Client: Which surface of the target does this binder cover?

Consultant: The target is an SCP domain-containing protein from Cyanobacteriota. The binder, a nanobody, lays its CDR3 loop along an exposed strand and reaches the helices and loops on either side. All structures and binding effects here are model predictions, and experiments might show something different.

Client: These are the sequences, numbered sequentially along each chain rather than by an antibody scheme.

Target: MMFRSVDQLNQFLQSQQSSFGRRFSPQLNVGTQPNVLPVQPQSSSPAPLAVAPQPAPVQAAPNPAFGTFEQQVFDLTNQQRIQQGLLPLSLNLSLNDVAEKHSQDMATQNYFSHQGLDGSQPWDRMRVQGYSYSRAAENIAFGQPTPQDVVTAWMNSPGHRQNILDPNLKEIGVGYYNGYWTQDFGTAMQLA

Starting binder: QVQLVESGGGSVQPGESLRLSCQASGRLSSFSTVAWYRQAPGKQRELVARITSGGTIYYGDSAWGRFTISRDNTRNTVYLQMTSLNVEDTAVYYCNGWIRPSPTTNAIDDYWGRGTQVTVSS

Predicted starting complex, target first:
């Protein structure tokens, strides 16, 4: 079961709650956002084959042609940009850290949202990591078993595709943890 | 061109109050979020307060209980009312704003004012 947007996934997860008292709502007030998606979305079958099987983590780390899932998403993202005549994005280590931490947070805290449980937006997390930006964006996904699947899903989603193909974004970080994918994009601000 | 202009800074004594203003050159309603940050000498810039277009407010730890942020779209201005000021509040205060470049993406453009100095000394 694949979702193309955060809103679609959250609506689905909210509709799966049996309790009358639980609502996930996109709240603008601090502390009013309901706790969270209770579990990973239940394609409930443990992933068809693909969820875990691709990583041979030891194998992937020493072979640059295959790389980590994060490296493969980075490469596939730039392939999409080059096919559209855009400059490739540069990998940024601070954005990698932000994206990886967000994927870990979503997986370990069992939620799926751009907003963290601490109320942070992606661009707040970038600032805390020391990344100063003039433009920033984020894509997230959950449940795609491979880098190709997640990049394909983002490219078939107009809002996500718009971020990947934004000529005003220059840098990217990628995170993956336990089925959760994050792209964090930015353009560094020139400080006066 | 989008600009944010701070005003209302100055020198005050401990315990006094000061109100900062941040005026947008375009429509303030175009900003999904406006915030106040501050930077003391030798320190990192820190969030003081944030207000969204929907009226959600966040305060940084240093501002909790003493400062109030408010938004007046008809005057294109965001205010920071500061009370019970102390010497640790001495800093340059910056207005920051986010504009969503598209309604269909999770992205922002980031805008900063030039800052206004607040000095608290006896």
């Amino acid at each position: 079961m694949m979702f193309r947007s955060v809103d679609q996934l959250n609506q689905f997860l909210q509709s799966q709650q049996s309790s009358f008292g639980r609502r996930f709502s996109p709240q603008l007030n601090v502390g009013t956002q309901p706790n969270v998606l209770p579990v990973q979305p239940q394609s409930s079958s443990p992933a068809p084959l693909a969820v875990a099987p691709q990583p041979a983590p030891v194998q992937a780390a020493p072979n640059p042609a295959f790389g980590t899932f994060e490296q493969q998403v980075f490469d596939l993202t730039n392939q999409q940009r080059i096919q559209q005549g855009l400059l490739p994005l540069s990998l940024n280590l601070s954005l990698n850290d932000v994206a990886e931490k967000h994927s870990q947070d979503m997986a370990t805290q069992n939620y799926f949202s751009h907003q963290g449980l601490d109320g942070s937006q992606p661009w707040d997390r970038m600032r805390v990591q020391g990344y100063s930006y003039s433009r920033a964006a984020e894509n997230i996904a959950f449940g795609q078993p491979t880098p190709q699947d997640v990049v394909t899903a983002w490219m078939n989603s107009p809002g996500h595709r718009q971020n990947i193909l934004d000529p005003n974004l220059k840098e990217i970080g990628v995170g993956y943890y336990n089925g959760y994918w994050t792209q964090d994009f930015g353009t560094a601000m020139q400080l006066a | 061109q989008v600009q944010l202009v701070e005003s209302g800074g100055g020198s005050v004594q401990p315990g006094e109050s000061l109100r900062l203003s941040c005026q947008a050159s375009g429509r303030l309603s175009s900003f999904s979020t406006v915030a106040w940050y501050r930077q003391a000498p030798g320190k990192q810039r820190e969030l003081v307060a944030r207000i969204t277009s929907g009226g959600t407010i966040y305060y940084g730890d240093s501002a909790w209980g003493r400062f109030t942020i408010s938004r007046d779209n008809t005057r294109n201005t965001v205010y920071l009312q500061m009370t019970s000021l102390n010497v640790e509040d001495t800093a340059v205060y910056y207005c920051n704003g986010w504009i969503r470049p598209s309604p269909t993406t999770n992205a922002i453009d980031d805008y900063w004012g030039r800052g206004t100095q607040v000095t608290v000394s006896s």

Is Asn96→Ser expected to increase the binder's affinity for the target?

Consultant: No, a large decrease is expected. Asn96 in CDR3 hydrogen-bonds to the target's Arg127. Serine is shorter and may not reach that partner, though the variant has no reliable modelled pose to confirm this.

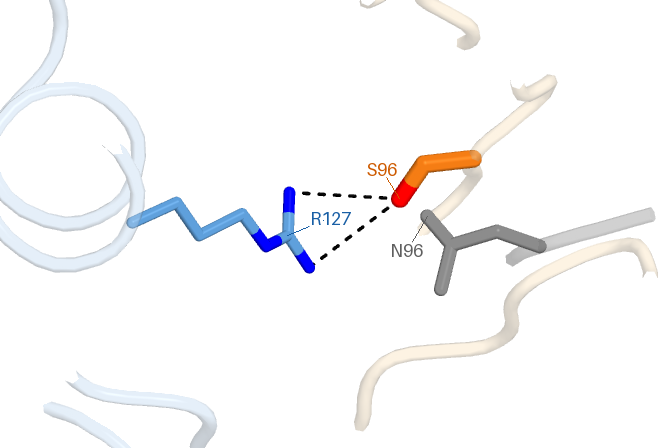
Asn96→Ser near target Arg127, with the old side chain gray, the new one orange and target residues blue. The close-ups each come from a single predicted structure, whose polar contacts are dashed; only those that persist from model to model count as bonds in the text.

Client: Where does Arg50→Lys stand relative to the starting design?

Consultant: Far behind it in predicted binding. Arg50 in CDR2 forms a salt bridge with target Asp124, and with lysine the binder cannot be placed confidently. Since the positive charge is retained, arginine's reach or its broad hydrogen-bonding tip probably matters.

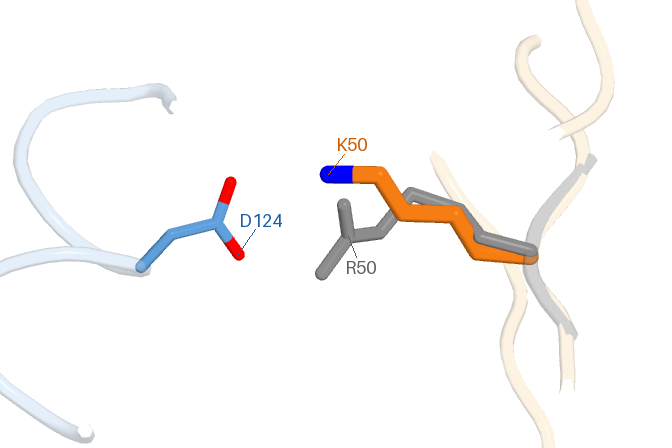
Arg50→Lys beside target Asp124, with the variant laid onto the earlier pose.

Client: Is Arg50→Tyr an upgrade?

Consultant: No, a large predicted downgrade, with no dependable pose. A neutral ring cannot form the salt bridge to target Asp124, which is a plausible cause.

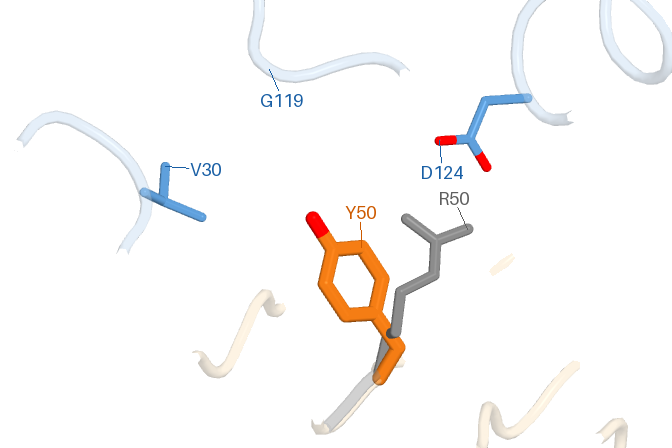
Arg50→Tyr laid onto the earlier pose, near target Val30, Gly119 and Asp124.

Client: If Asp109→Gln goes into the binder, is the complex more or less stable?

Consultant: Much less stable, as modelled. Asp109 in CDR3 pairs with Arg135 on the target's strand. Glutamine stays polar but gives up the negative charge, which may be why no clear binding arrangement emerges.

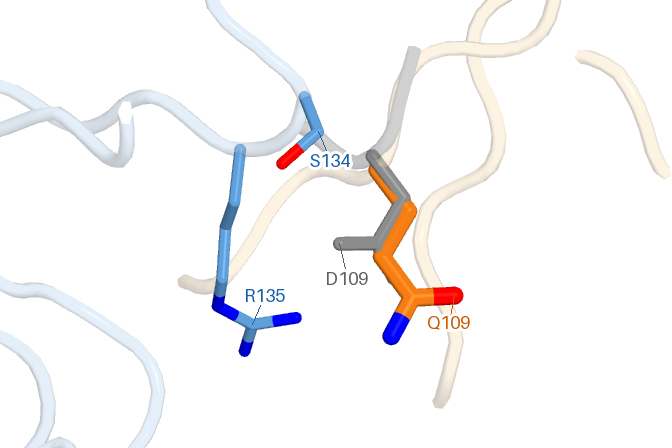
Asp109→Gln laid onto the earlier pose, beside target Ser134 and Arg135.

Client: Should we expect higher affinity from Ile108→Phe?

Consultant: No, a steep drop is expected. Ile108 in CDR3 nestles among the target's Trp123, Tyr133 and Ala136, and its backbone hydrogen-bonds to that of Ala136. Phenylalanine is also hydrophobic, but its ring may be too bulky here. The variant's placement is uncertain.

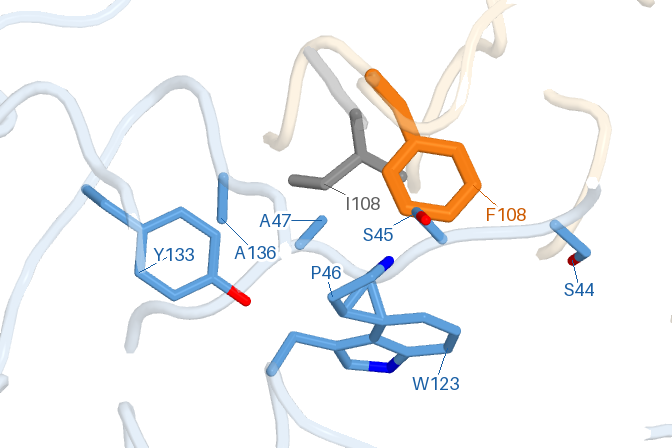
Ile108→Phe with target residues including Trp123, Tyr133 and Ala136.

Client: How does Asp110→Ala compare with the starting design?

Consultant: It comes out ahead in predicted binding. Asp110 in CDR3 forms a salt bridge with target Arg127. Alanine gives that up, yet still rests against target Tyr133 and Ser134 and keeps the backbone hydrogen bond to Ser134. The pose shifts, and the binder's Arg50 no longer sits close to the like-charged Arg127. Relief of that repulsion, or a smaller cost of shedding water, may outweigh the lost bridge. This becomes the best design so far, and Ala110 is carried forward.

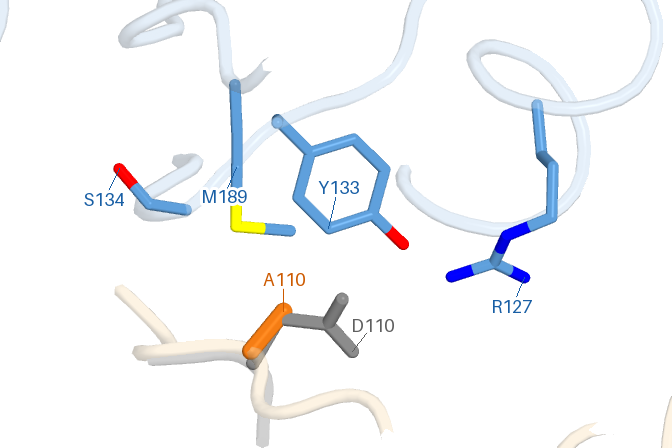
Asp110→Ala among target Arg127, Tyr133, Ser134 and Met189.

Client: On that background, is Asn106→Ser an upgrade?

Consultant: No, it is a severe downgrade in the predictions. In the best design so far, Asn106 in CDR3 touches target Trp123 and hydrogen-bonds to target Asn163 and the Glu138 backbone. Serine may be too small to span these partners, and the binder finds no convincing position.

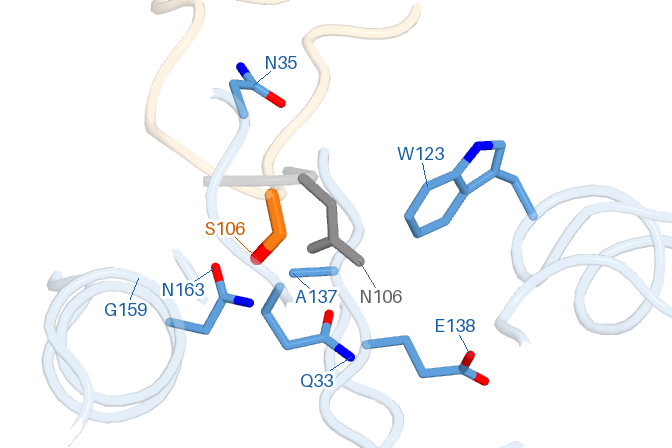
Asn106→Ser laid onto the earlier pose, with target residues including Trp123, Glu138 and Asn163.

Client: Does Asn106→Arg make the complex more or less stable?

Consultant: Far less stable, by prediction. Asparagine's contacts around target Trp123 give way to an unresolved pose. Extra length alone apparently does not help, and a flexible, positively charged chain may suit this site poorly.

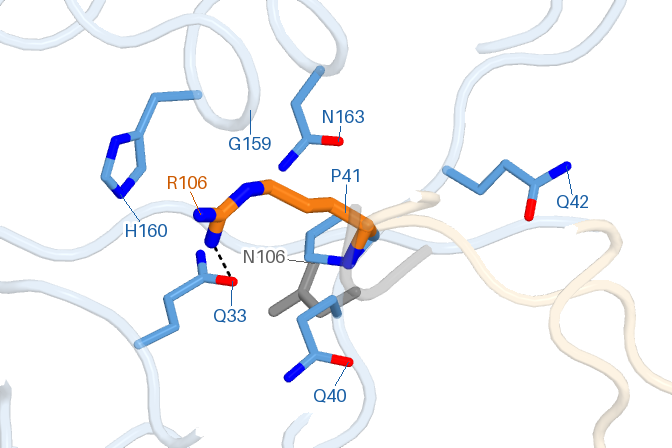
Asn106→Arg with target residues including Gly159, His160 and Asn163.

Client: Is Ile108→Gln expected to raise affinity?

Consultant: No, a large decrease is expected, and the variant has no trustworthy pose. It puts a polar amide where isoleucine meets target Trp123, Tyr133 and Ala136. That largely nonpolar surface probably offers little to replace the amide's hydrogen bonds with water.

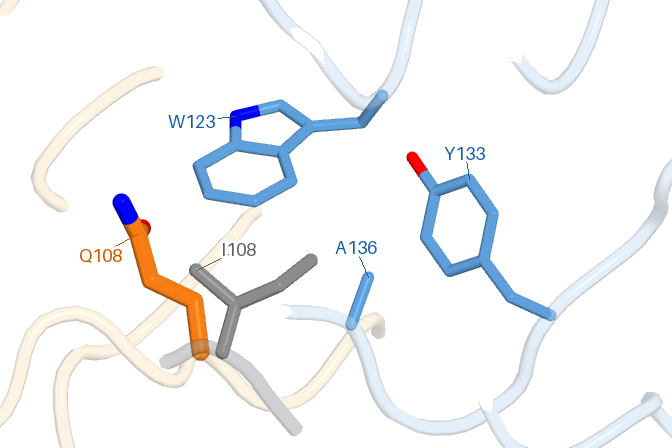
Ile108→Gln beside target Trp123, Tyr133 and Ala136.

Client: Where does Asp109→Tyr stand against the best design so far?

Consultant: Far behind in computed binding. Aspartate's salt bridge to target Arg135 is unavailable to tyrosine, and the binder's position becomes doubtful. Together with the glutamine result, this suggests that the negative charge matters.

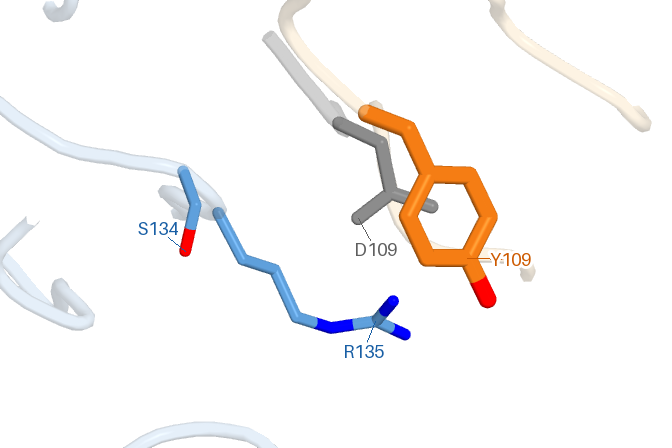
Asp109→Tyr laid onto the earlier pose, next to target Ser134 and Arg135.

Client: Is Asn106→Tyr an upgrade?

Consultant: Yes, a predicted upgrade. Asparagine's hydrogen bond to target Asn163 goes, but tyrosine keeps the contact with Trp123 and also lies against the target's Pro34, His114 and Pro122. It hydrogen-bonds to target Gln121, and its backbone pairs with that of Glu138. As the pose adjusts, binder Thr105 picks up contact with Asn163.

A flat ring with a polar tip seems to suit this cluster of aromatic and proline rings in a way that serine and arginine do not. Tyr106 joins Ala110 in the best design so far.

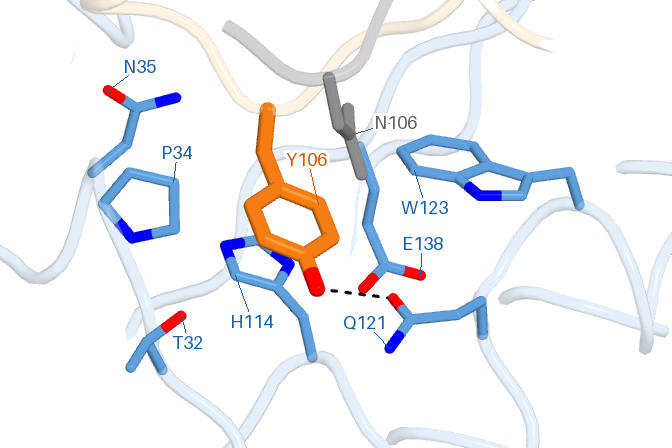
Asn106→Tyr with target residues including Pro34, His114, Gln121, Trp123 and Glu138.

Client: With Ile108→Leu added, is the complex more or less stable?

Consultant: Much less stable in the model. Isoleucine sits against target Trp123, Tyr133 and Ala136, whereas the leucine variant cannot be positioned with confidence. The two have the same size and differ in branching, so shape appears to count as well as hydrophobicity. Isoleucine's branch near the backbone also favors an extended strand, which could contribute to all the results at this position.

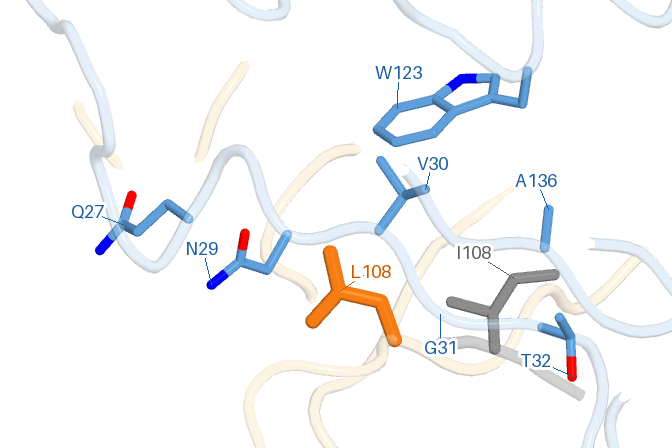
Ile108→Leu with target residues including Trp123 and Ala136.

Client: Is an affinity gain expected from Thr104→Val?

Consultant: No, essentially no change is expected. Thr104 in CDR3 hydrogen-bonds to target Gln162. Valine, similar in shape but lacking the hydroxyl, leans on target Gly159 instead. The pose moves, and binder Tyr106 loses touch with target Pro34. These changes seem to cancel, and Thr104 stays.

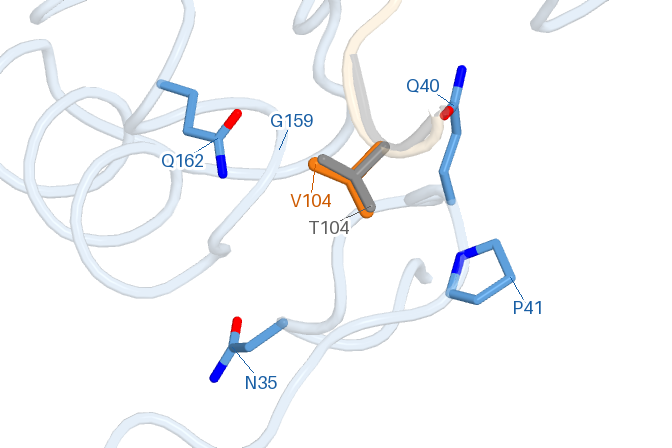
Thr104→Val with target residues including Gly159 and Gln162.

Client: With Ala110 and Tyr106 in place, where does Arg50→Tyr stand?

Consultant: Far behind the best design so far in predicted binding. Tyrosine touches target Asp124 but cannot replace the salt bridge. In the shifted pose, binder Thr33 contacts and hydrogen-bonds to Asp124, and binder Ala35 meets target Arg127. Meanwhile, the binder's Pro101, Thr104 and Thr105 lose their respective contacts with target Arg135, Gln162 and Asn163. The new contacts apparently do not compensate for the lost charge pair and the disturbed CDR3.

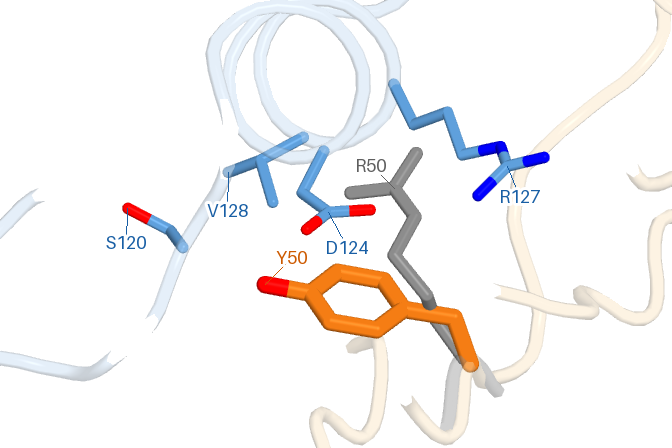
Arg50→Tyr near target Ser120, Asp124, Arg127 and Val128, with the old binder laid onto the new pose.

Client: Does Arg100→Met count as an upgrade?

Consultant: No, it is modelled as a large downgrade. Arg100 in CDR3 rests on target Pro34, while methionine makes no lasting contact with the target. The binder shifts, and its Pro101, Thr104 and Thr105 again let go of target Arg135, Gln162 and Asn163. Arginine may help hold the loop in shape, since its own contact hardly explains so large an effect.

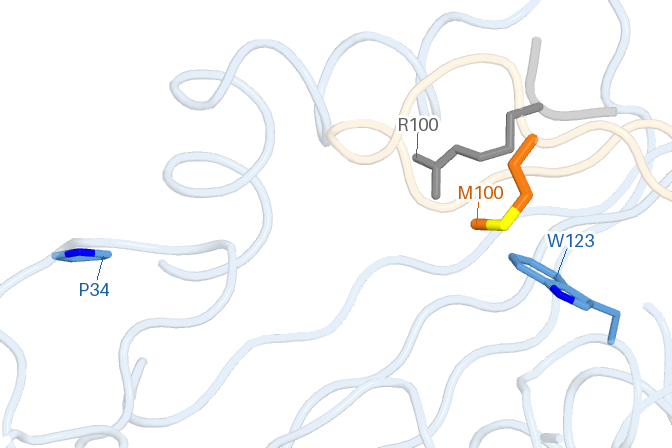
Arg100→Met near target Pro34 and Trp123.

Client: If Tyr58→Ile goes in, is the complex more or less stable?

Consultant: About equally stable, by prediction. Tyr58 in CDR2 has no consistent target contact, and isoleucine only grazes target Ser5 and Val6. With a shift in pose, binder Trp64 meets target Arg4, while binder Tyr106 parts from target Pro34. The position looks peripheral, and the substitution is not kept.

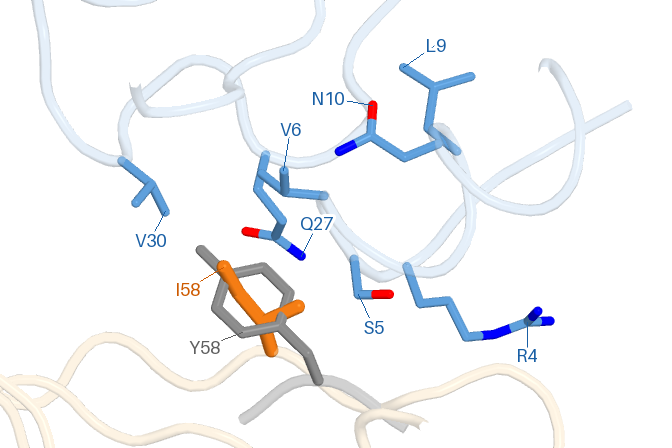
Tyr58→Ile with target residues including Arg4, Ser5 and Val6.

Client: Which design is best overall?

Consultant: The one carrying Asn106→Tyr + Asp110→Ala. It is predicted to bind far better than the starting design, and its interface is modelled with confidence.

Final binder: QVQLVESGGGSVQPGESLRLSCQASGRLSSFSTVAWYRQAPGKQRELVARITSGGTIYYGDSAWGRFTISRDNTRNTVYLQMTSLNVEDTAVYYCNGWIRPSPTTYAIDAYWGRGTQVTVSS

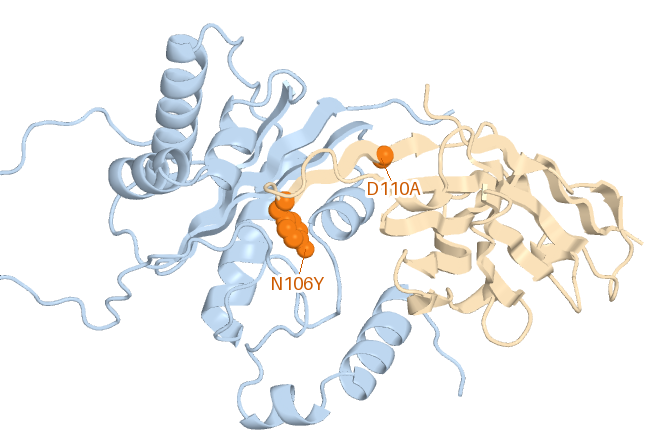
The whole final complex, with the target pale blue, the binder pale orange and the side chains from Asn106→Tyr + Asp110→Ala as orange spheres.

Client: What does this target want from a binder?

Consultant: The predictions favor a CDR3 that runs along the target's strand, with binder positions 106, 108 and 110 making backbone hydrogen bonds to target Glu138, Ala136 and Ser134. On that stretch, they favor tyrosine at 106 for the rings around target Trp123, isoleucine at 108 for the hydrophobic patch, and aspartate at 109 opposite target Arg135. At 110, small, neutral alanine is preferred to aspartate, despite the salt bridge it sacrifices.

Elsewhere in the binder, they favor keeping Arg50 paired with target Asp124, along with Asn96 and Arg100. Positions 104 and 58 each tolerate the substitution tried, without gain. The changes to avoid are serine or arginine at 106, loss of the charge at 109, and replacement of Ile108 or Arg50, where even leucine for isoleucine or lysine for arginine is predicted to weaken binding sharply.